The binder covered a mostly helical surface of a helicase-associated domain-containing protein from Flavobacteriaceae. Two helical segments formed most of the site, with a loop bearing two phenylalanines and a short strand making up the rest.

Target sequence: MIHPQIKKSFLWSHFDFTNPQHRYVLSLAMQFGWSKIHPITGKQVADLGALDKWLKGKSKIGQSPVLKPLMEMTPTETSRIIVALENMVAKKHEA

Starting nanobody (VHH) sequence: EVQLLESGGGEVQPGGSLRLSCAASGFTSDINIMHWYRQAPGKQREWVSTIFMSGVTSYASSVKGRFTISRDNAKNTLYLQMSSLRAEDTAVYYCAKFSFSSNTLPLYDYWGQGTLVTVKP

Co-folded model of the target and the binder:
Amino acid sequence: MIHPQIKKSFLWSHFDFTNPQHRYVLSLAMQFGWSKIHPITGKQVADLGALDKWLKGKSKIGQSPVLKPLMEMTPTETSRIIVALENMVAKKHEA
Amino acid sequence: EVQLLESGGGEVQPGGSLRLSCAASGFTSDINIMHWYRQAPGKQREWVSTIFMSGVTSYASSVKGRFTISRDNAKNTLYLQMSSLRAEDTAVYYCAKFSFSSNTLPLYDYWGQGTLVTVKP
């Protein structure tokens, strides 16, 4: 019997695309420059690996003010990381 | 259909003021991030200012202290209040939004057609 590979993800950047806050987080990440080419569609999408490192406090450019998976954040916690990401994008524009 | 429409451009003397507007329509959500860009004759389009959903704002060094970005979410309208205008501010001003198209991951750019600001020499 062939067992399908069960993909376990430890990416804290996993998201709910129907959640407007999560969509905004992805938009900010991409506007900051955390983007890559999707291997199947060939289009630019959010770099979930870069966002994951930032959420885990492992990014060299700073860390999330809320160190937990995006899917586990309350709306208030998600708003806090949104403000942090907004400031990062703003600083990048001004550089 | 997504539309951005700028207005409020015109001729002004150096040191004068203008207020630009950008009416946004056809988006399924509130205005999250909105930008102003400008393009002077013979030059590349350059970033001017950004306003974020939280109200955080950001400005190019060339306009900081003279320009103020704001928005009215009830009217889905973006504003740029320009003061202490200089000849170097002469340009076509564009509002822009970068947004997802439906439930897809690619981020798309949306631009208005622009409004001309002329600061007389």
């Amino acid at each position: 019997m062939i067992h399908p590979q069960i993909k376990k993800s430890f990416l804290w950047s996993h998201f709910d695309f129907t959640n407007p806050q999560h969509r905004y987080v992805l938009s900010l990440a991409m506007q900051f420059g955390w983007s890559k080419i999707h291997p199947i569609t060939g289009k630019q999408v959010a770099d979930l690996g870069a966002l994951d490192k930032w959420l885990k406090g492992k990014s060299k450019i700073g860390q999330s003010p809320v160190l937990k998976p995006l899917m586990e954040m309350t709306p208030t916690e998600t708003s806090r990381i949104i403000v942090a990401l907004e400031n990062m994008v703003a600083k990048k524009h001004e550089a | 259909e997504v539309q951005l429409l700028e207005s409020g451009g015109g001729e002004v003397q150096p040191g004068g003021s203008l207020r630009l507007s950008c009416a946004a329509s056809g988006f399924t959500s509130d205005i999250n991030i909105m930008h102003w860009y400008r393009q002077a004759p013979g030059k590349q389009r350059e970033w001017v200012s950004t306003i974020f959903m939280s109200g955080v704002t950001s400005y190019a060094s060339s306009v900081k202290g003279r320009f103020t970005i704001s928005r009215d979410n009830a009217k889905n309208t973006l504003y740029l209040q320009m003061s202490s205008l200089r000849a170097e501010d002469t340009a076509v001003y564009y509002c822009a939004k970068f947004s997802f198209s439906s439930n897809t991951l690619p981020l798309y750019d949306y631009w208005g057609q622009g409004t001309l600001v002329t600061v007389k020499p």

All structures and binding effects were computed rather than measured. Residues are numbered sequentially along each chain, without an antibody numbering scheme.

At the start, the binder's CDR1 met target Y24, L28 and Q31, while CDR2 and nearby framework residues lay mainly along the target helix from E86 to E94. CDR3 covered target F15, F17, K43 and the helical face from R23 to Q31. Each variant was made from, and compared with, the best design so far, called the parent.

## Variant 1

With F52->H, predicted binding weakened sharply. In the parent, this CDR2 phenylalanine packed against target L28, E86, V89 and A90, bridging both helical segments. The variant could not be placed reliably, but the smaller, more polar histidine ring probably suited this largely nonpolar patch poorly.

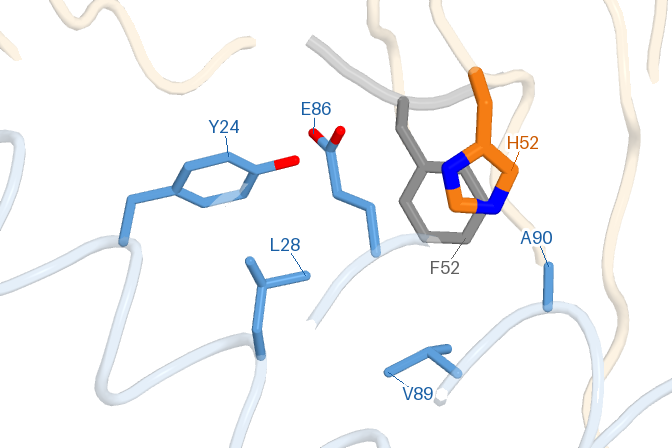
F52->H is shown near target Y24, L28, E86, V89 and A90, with the old side chain gray, the new one orange and target residues blue. The close-ups each come from a single predicted structure, whose polar contacts are dashed; the text goes by what most predictions agree on, which may be fewer bonds.

## Variant 2

Against the target, F52->N + N103->I made for a far worse predicted binder. A small amide replaced the ring between the helices, and isoleucine replaced a CDR3 residue that had rested on target F17. No dependable pose emerged. Loss of the ring could have sufficed, although the two effects were not separated.

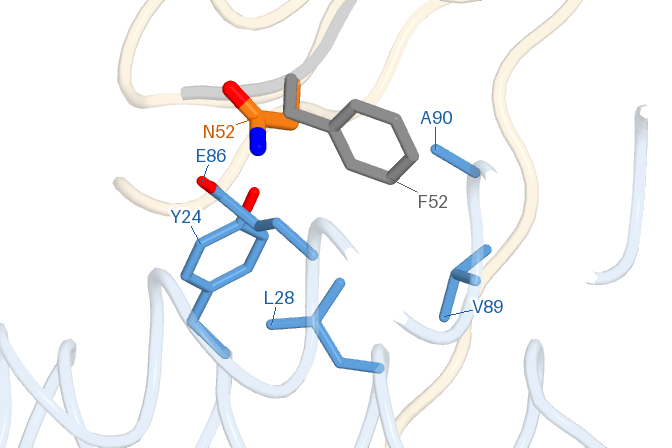
F52->N is overlaid on the parent's pose near target Y24, L28, E86, V89 and A90.

## Variant 3

After F52->S + S54->T, the binder was predicted to hold the target much more loosely than the parent did, and its placement was uncertain. Binder S54 had hydrogen-bonded to target E86 through both backbone and side chain. Threonine retained a hydroxyl, whereas serine offered little of phenylalanine's packing surface, making position 52 the likelier cause.

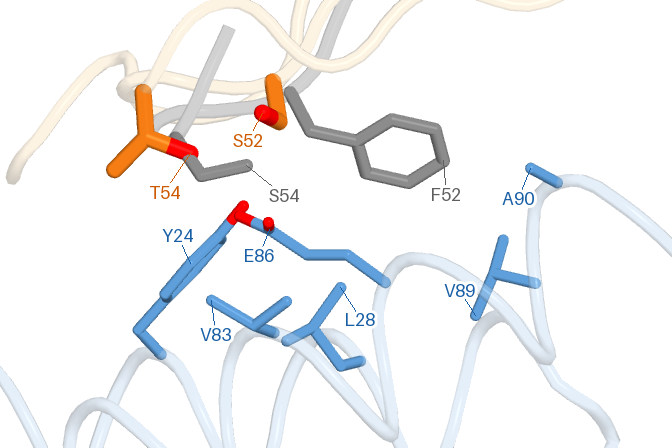
F52->S + S54->T is overlaid on the parent's pose near target L28, V83, E86, V89 and A90.

## Variant 4

Owing to S58->H + L105->M, the modelled complex weakened. In CDR2, S58 had packed against target A90 and E94, hydrogen-bonding to E94 and the A90 backbone. In CDR3, L105 had lain against target F15 and F17. Histidine may have crowded the helix, but without a reliable pose neither mutation could be singled out.

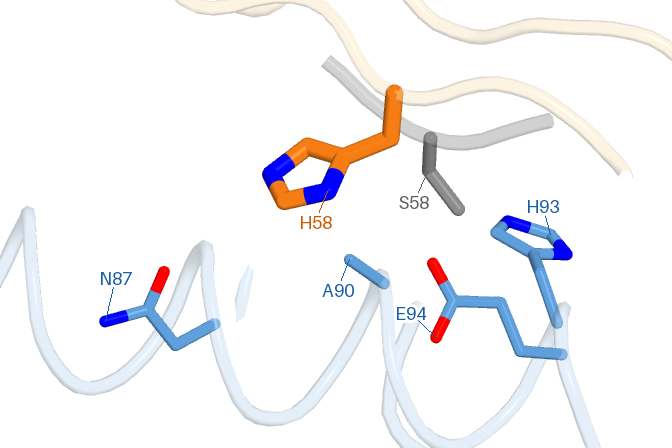
S58->H is shown beside target N87, A90, H93 and E94.

## Variant 5

As a result of F52->R, much of the predicted affinity toward the target was lost. The new contacts could not be established. Because arginine is large but charged and flexible, the result suggested that size alone could not replace a nonpolar ring against target L28, V89 and A90, even with the acidic E86 nearby.

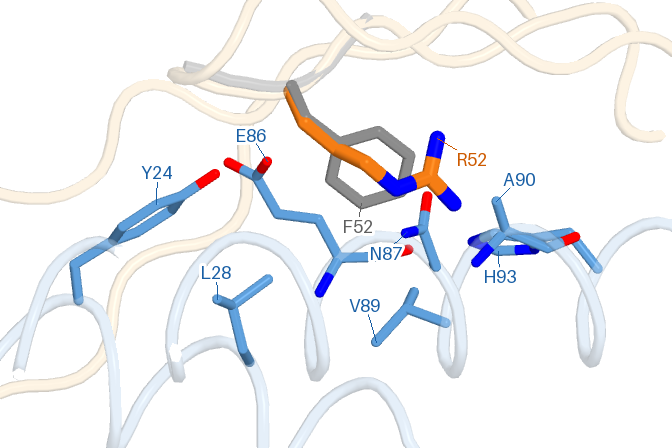
F52->R is overlaid on the parent's pose near target L28, E86, V89, A90 and H93.

## Variant 6

With H35->T + Y59->N, computed binding weakened, and the binding mode was unresolved. H35 in CDR1 had hydrogen-bonded to target Q31, which the shorter threonine might not reach. Y59 in CDR2 had bonded to target E94 through its backbone, so any effect there was probably indirect.

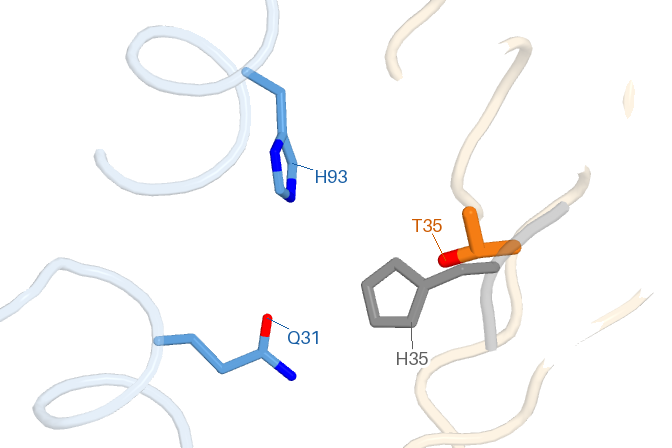
H35->T is shown beside target Q31 and H93.

## Variant 7

Against the target, T104->S made for a worse predicted binder, with no trustworthy pose. This CDR3 threonine had only grazed target F17, so its contacts did not explain the cost of removing a methyl group.

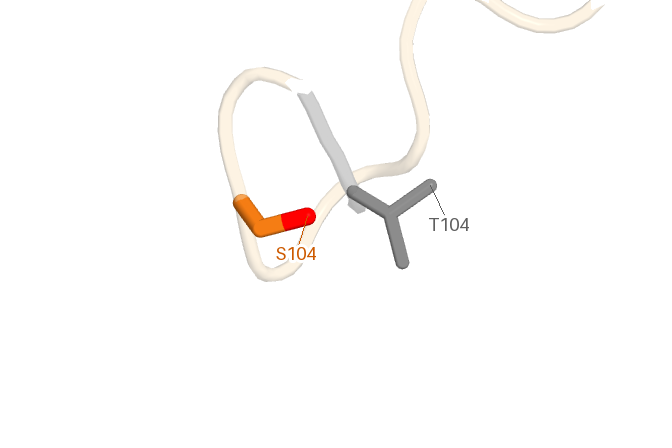
T104->S is shown with no target residue close enough to be drawn.

## Variant 8

After T104->V, the binder was expected to grip more loosely than the parent, and its position was again uncertain. Valine kept threonine's branching, as serine had kept its hydroxyl. Given the marginal contact with target F17, both features may have served to shape CDR3.

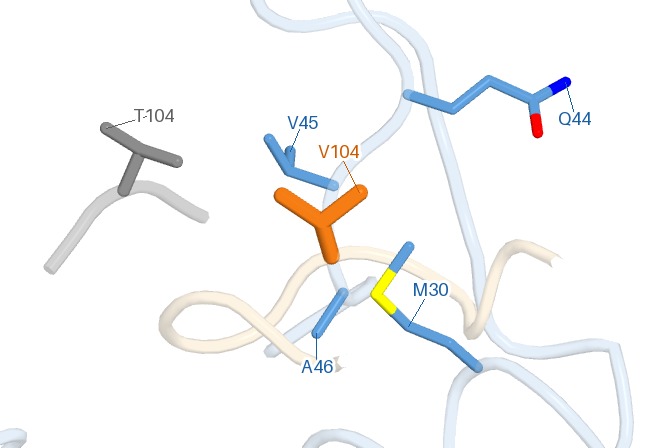
T104->V is overlaid on the parent's pose near target M30, Q44, V45 and A46.

## Variant 9

Owing to M53->Q + S58->A, the modelled complex strengthened, and this variant became the parent. In CDR2, Q53 kept the packing against target Y24 and the backbone hydrogen bond to E86, though not the one to Y24. Binder A58 gave up serine's hydrogen bonds but still sat against target A90 and E94.

Elsewhere, binder V56 gained packing against target E86 and N87, while binder H35, F100 and P106 lost contacts with target Q31, L26 and K43, respectively. A closer fit of CDR2 may have outweighed these losses, but neither mutation was tested alone.

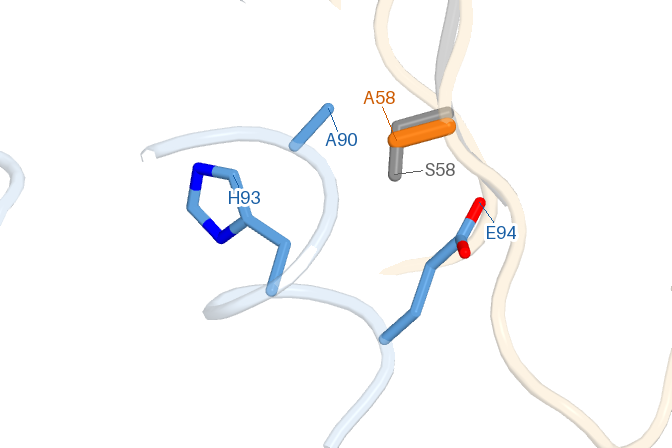
S58->A is shown beside target A90, H93 and E94.

## Variant 10

As a result of F52->R + V56->R, predicted affinity fell steeply, and no reliable pose remained. Charged side chains replaced both the bridging ring and the valine lying against target E86 and N87. F52->R had already been very costly alone, so the effect at position 56 was unclear.

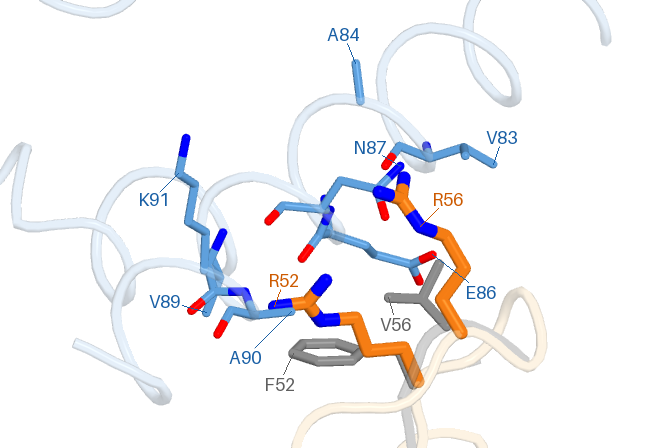
F52->R + V56->R is overlaid on the parent's pose near target E86, N87, V89, A90 and K91.

## Variant 11

With F52->R + Y59->N, predicted binding weakened greatly. The binder could not be positioned with confidence, leaving the fate of its backbone bond from position 59 to target E94 unknown. Loss of the nonpolar packing by F52 was again the simplest explanation.

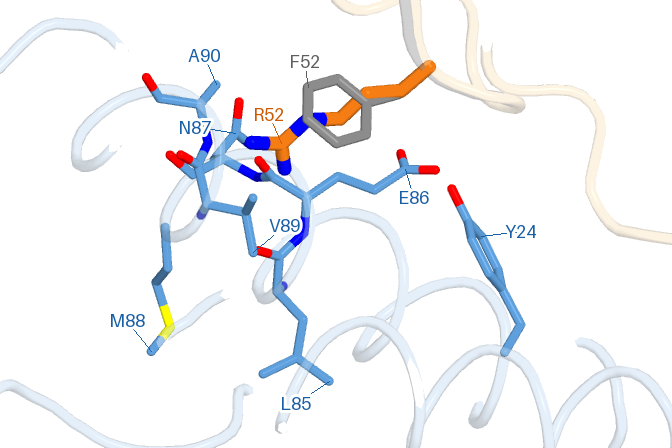
F52->R is overlaid on the parent's pose near target Y24, E86, V89 and A90.

## Variant 12

Against the target, S54->T + S102->A made for an essentially unchanged binder in the prediction. Binder T54 kept a side-chain hydrogen bond to target E86 and traded the backbone bond for packing. In CDR3, position 102 made only glancing contact before and after.

The pose shifted, bringing target R23 into a salt bridge with binder D30 and against binder I31, and target F17 against binder F100. Meanwhile, binder Q53 and V56 lost contacts around target E86. These changes may have cancelled out, and the parent was retained.

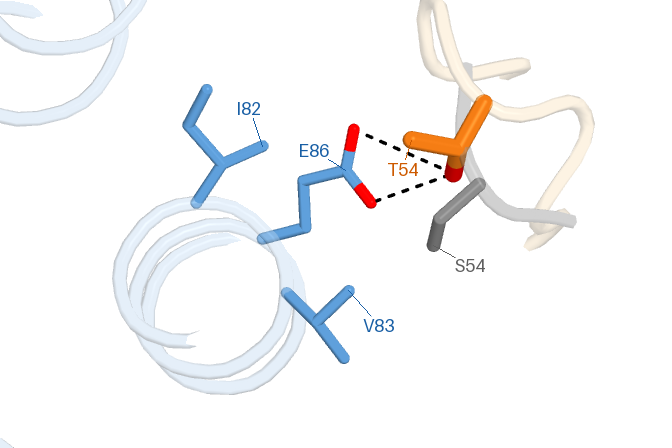
S54->T is shown beside target I82, V83 and E86.

## Variant 13

After L105->V + P106->S, the binder was predicted to hold on about as tightly as the parent. In CDR3, L105 had only brushed target M30, and P106 had lacked a consistent partner. In a shifted pose, V105 packed against target F17 and S106 skimmed target K43 to V45. Binder L107 gained packing with target M30, while binder V56 lost it with target N87. Neither mutation was carried forward.

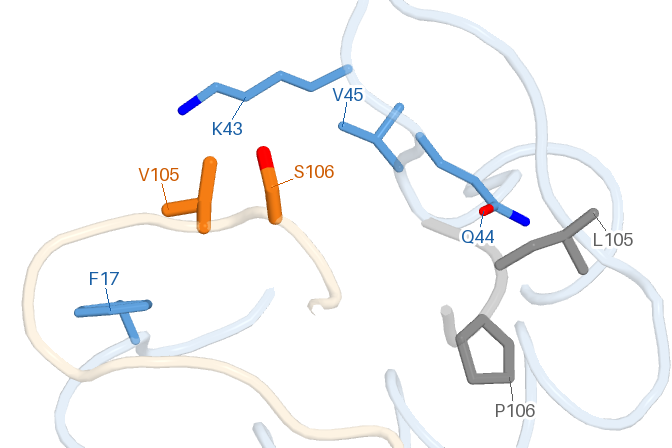
L105->V + P106->S is shown near target F17, K43, Q44 and V45, with the parent overlaid on the new pose.

## Variant 14

Owing to V56->I, the computed complex strengthened, giving a new parent. Although larger, isoleucine touched target E86 and N87 more lightly than valine had, so local packing did not explain the gain. The benefit may have arisen elsewhere: binder D30 formed a salt bridge with target R23, and binder F100 and P106 regained packing against target L26 and K43.

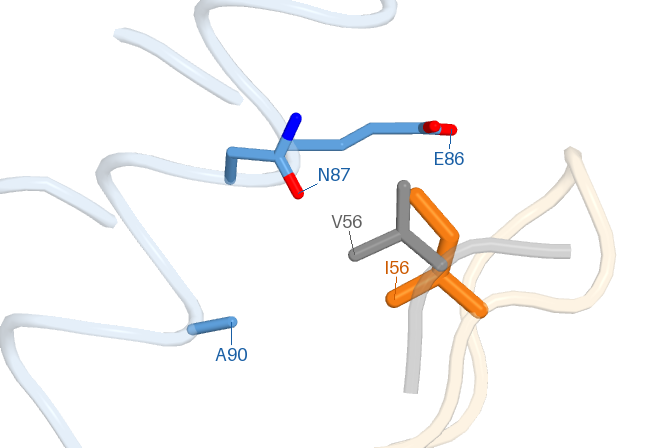
V56->I is shown beside target E86, N87 and A90.

## Variant 15

As a result of N32->V + Q53->A, predicted affinity was neither appreciably gained nor lost, and the parent was kept. In CDR1, V32 lightly touched target Y24, where N32 had made no stable contact. Binder A53 preserved the packing and backbone bond with target Y24 and added a backbone bond to E86, while binder I33 gained packing with target L28. Position 53 thus appeared not to need a long side chain.

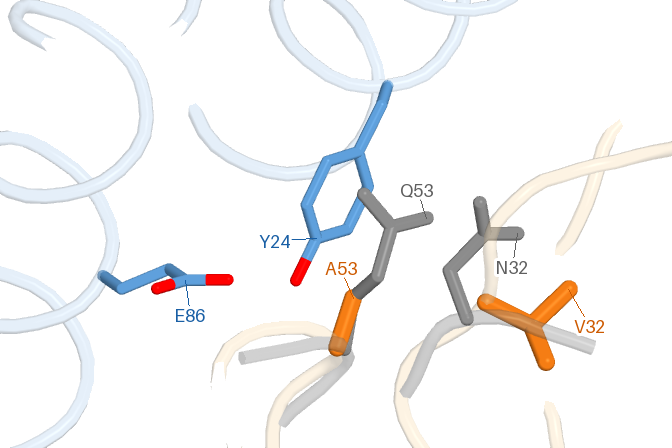
N32->V + Q53->A is shown beside target Y24 and E86.

## Variant 16

With S54->E + F98->V, modelled binding weakened sharply. Binder E54 packed against target V83 and E86 and kept the backbone bond to E86, but lost the side-chain bond and put two acidic groups close together. In CDR3, V98 lost the packing that phenylalanine had made with target Q31. Binder I56 gained contact with target E86, while packing against target L26 and K43 disappeared. Charge repulsion, the missing ring or both could have been responsible.

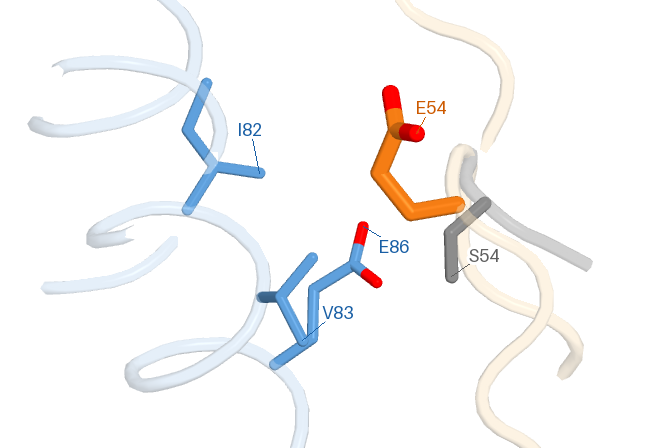
S54->E is shown beside target I82, V83 and E86.

## Variant 17

Against the target, F100->N made for a worse predicted binder. This CDR3 ring had packed against target F17, R23, L26 and S27, whereas asparagine made no lasting contact. The small polar amide was probably unable to fill the space between loop and helix.

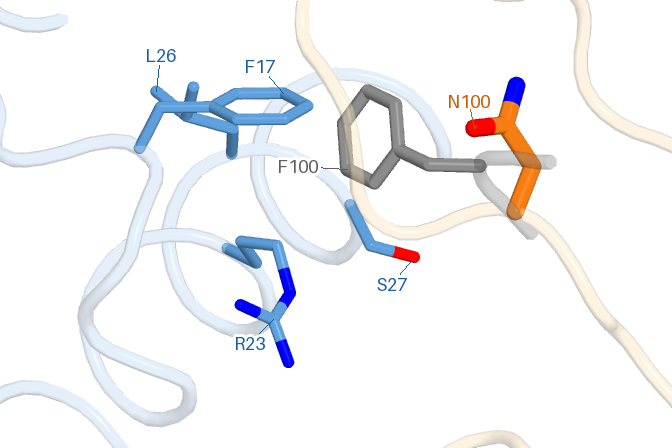
F100->N is shown beside target F17, R23, L26 and S27.

## Variant 18

After P106->T + Y108->N, the binder was predicted to hold the target far more tightly than the parent did, and both CDR3 mutations were kept. T106 exchanged proline's packing against target K43 for light contact with M30 and K43 to V45, and N108 lost tyrosine's faint contact with K43.

Nearby, binder L105 formed a backbone-to-backbone hydrogen bond with target A46, and binder S102 packed against target F17. Removing proline's constraint may have let the loop pair with the target strand, although the two mutations were not separated.

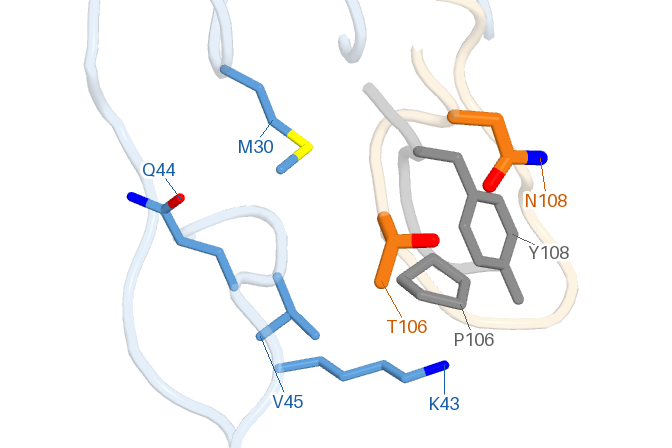
P106->T + Y108->N is shown beside target M30, K43, Q44 and V45.

## Final design and target preferences

Variant 18 was the best design overall, with far better predicted binding than the start and a confidently modelled interface. It carried M53->Q + V56->I + S58->A + P106->T + Y108->N.

Final sequence: EVQLLESGGGEVQPGGSLRLSCAASGFTSDINIMHWYRQAPGKQREWVSTIFQSGITAYASSVKGRFTISRDNAKNTLYLQMSSLRAEDTAVYYCAKFSFSSNTLTLNDYWGQGTLVTVKP

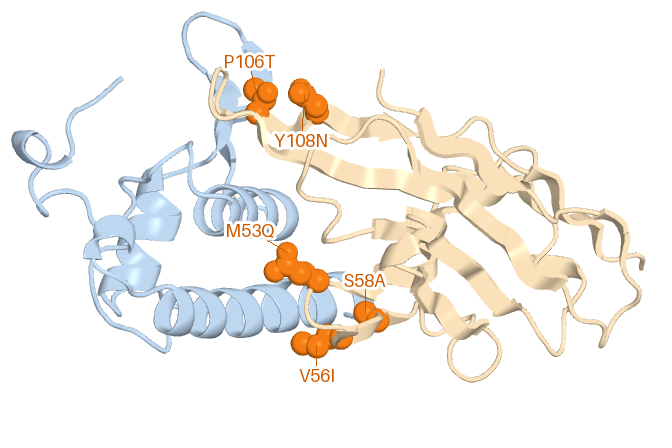
The final complex is shown with the target pale blue, the binder pale orange and side chains that differ from the start as orange spheres.

The predictions favored nonpolar aromatic rings at binder position 52, against target L28, V89 and A90, and at position 100, against target R23 to M30. F98 beside target Q31 had similar support, though only from a double mutation. Along the E86 to E94 target helix, they favored a small hydroxyl side chain at binder position 54, isoleucine over valine at 56 and, tentatively, a small residue at 58. Position 53 was tolerant and appeared to work largely through its backbone. In CDR3, they favored threonine at 104 and the T106 and N108 pair, which came with backbone pairing to target A46. Salt bridges from binder D30 and K64 to target R23 and E94 were also present, but neither binder position was varied.

The predictions argued most strongly against polar or charged residues at binder position 52. They also disfavored asparagine at 100, serine or valine at 104 and, with less certainty because each came in a pair, an acid at 54, a bulky residue at 58 and smaller side chains at 35 and 98.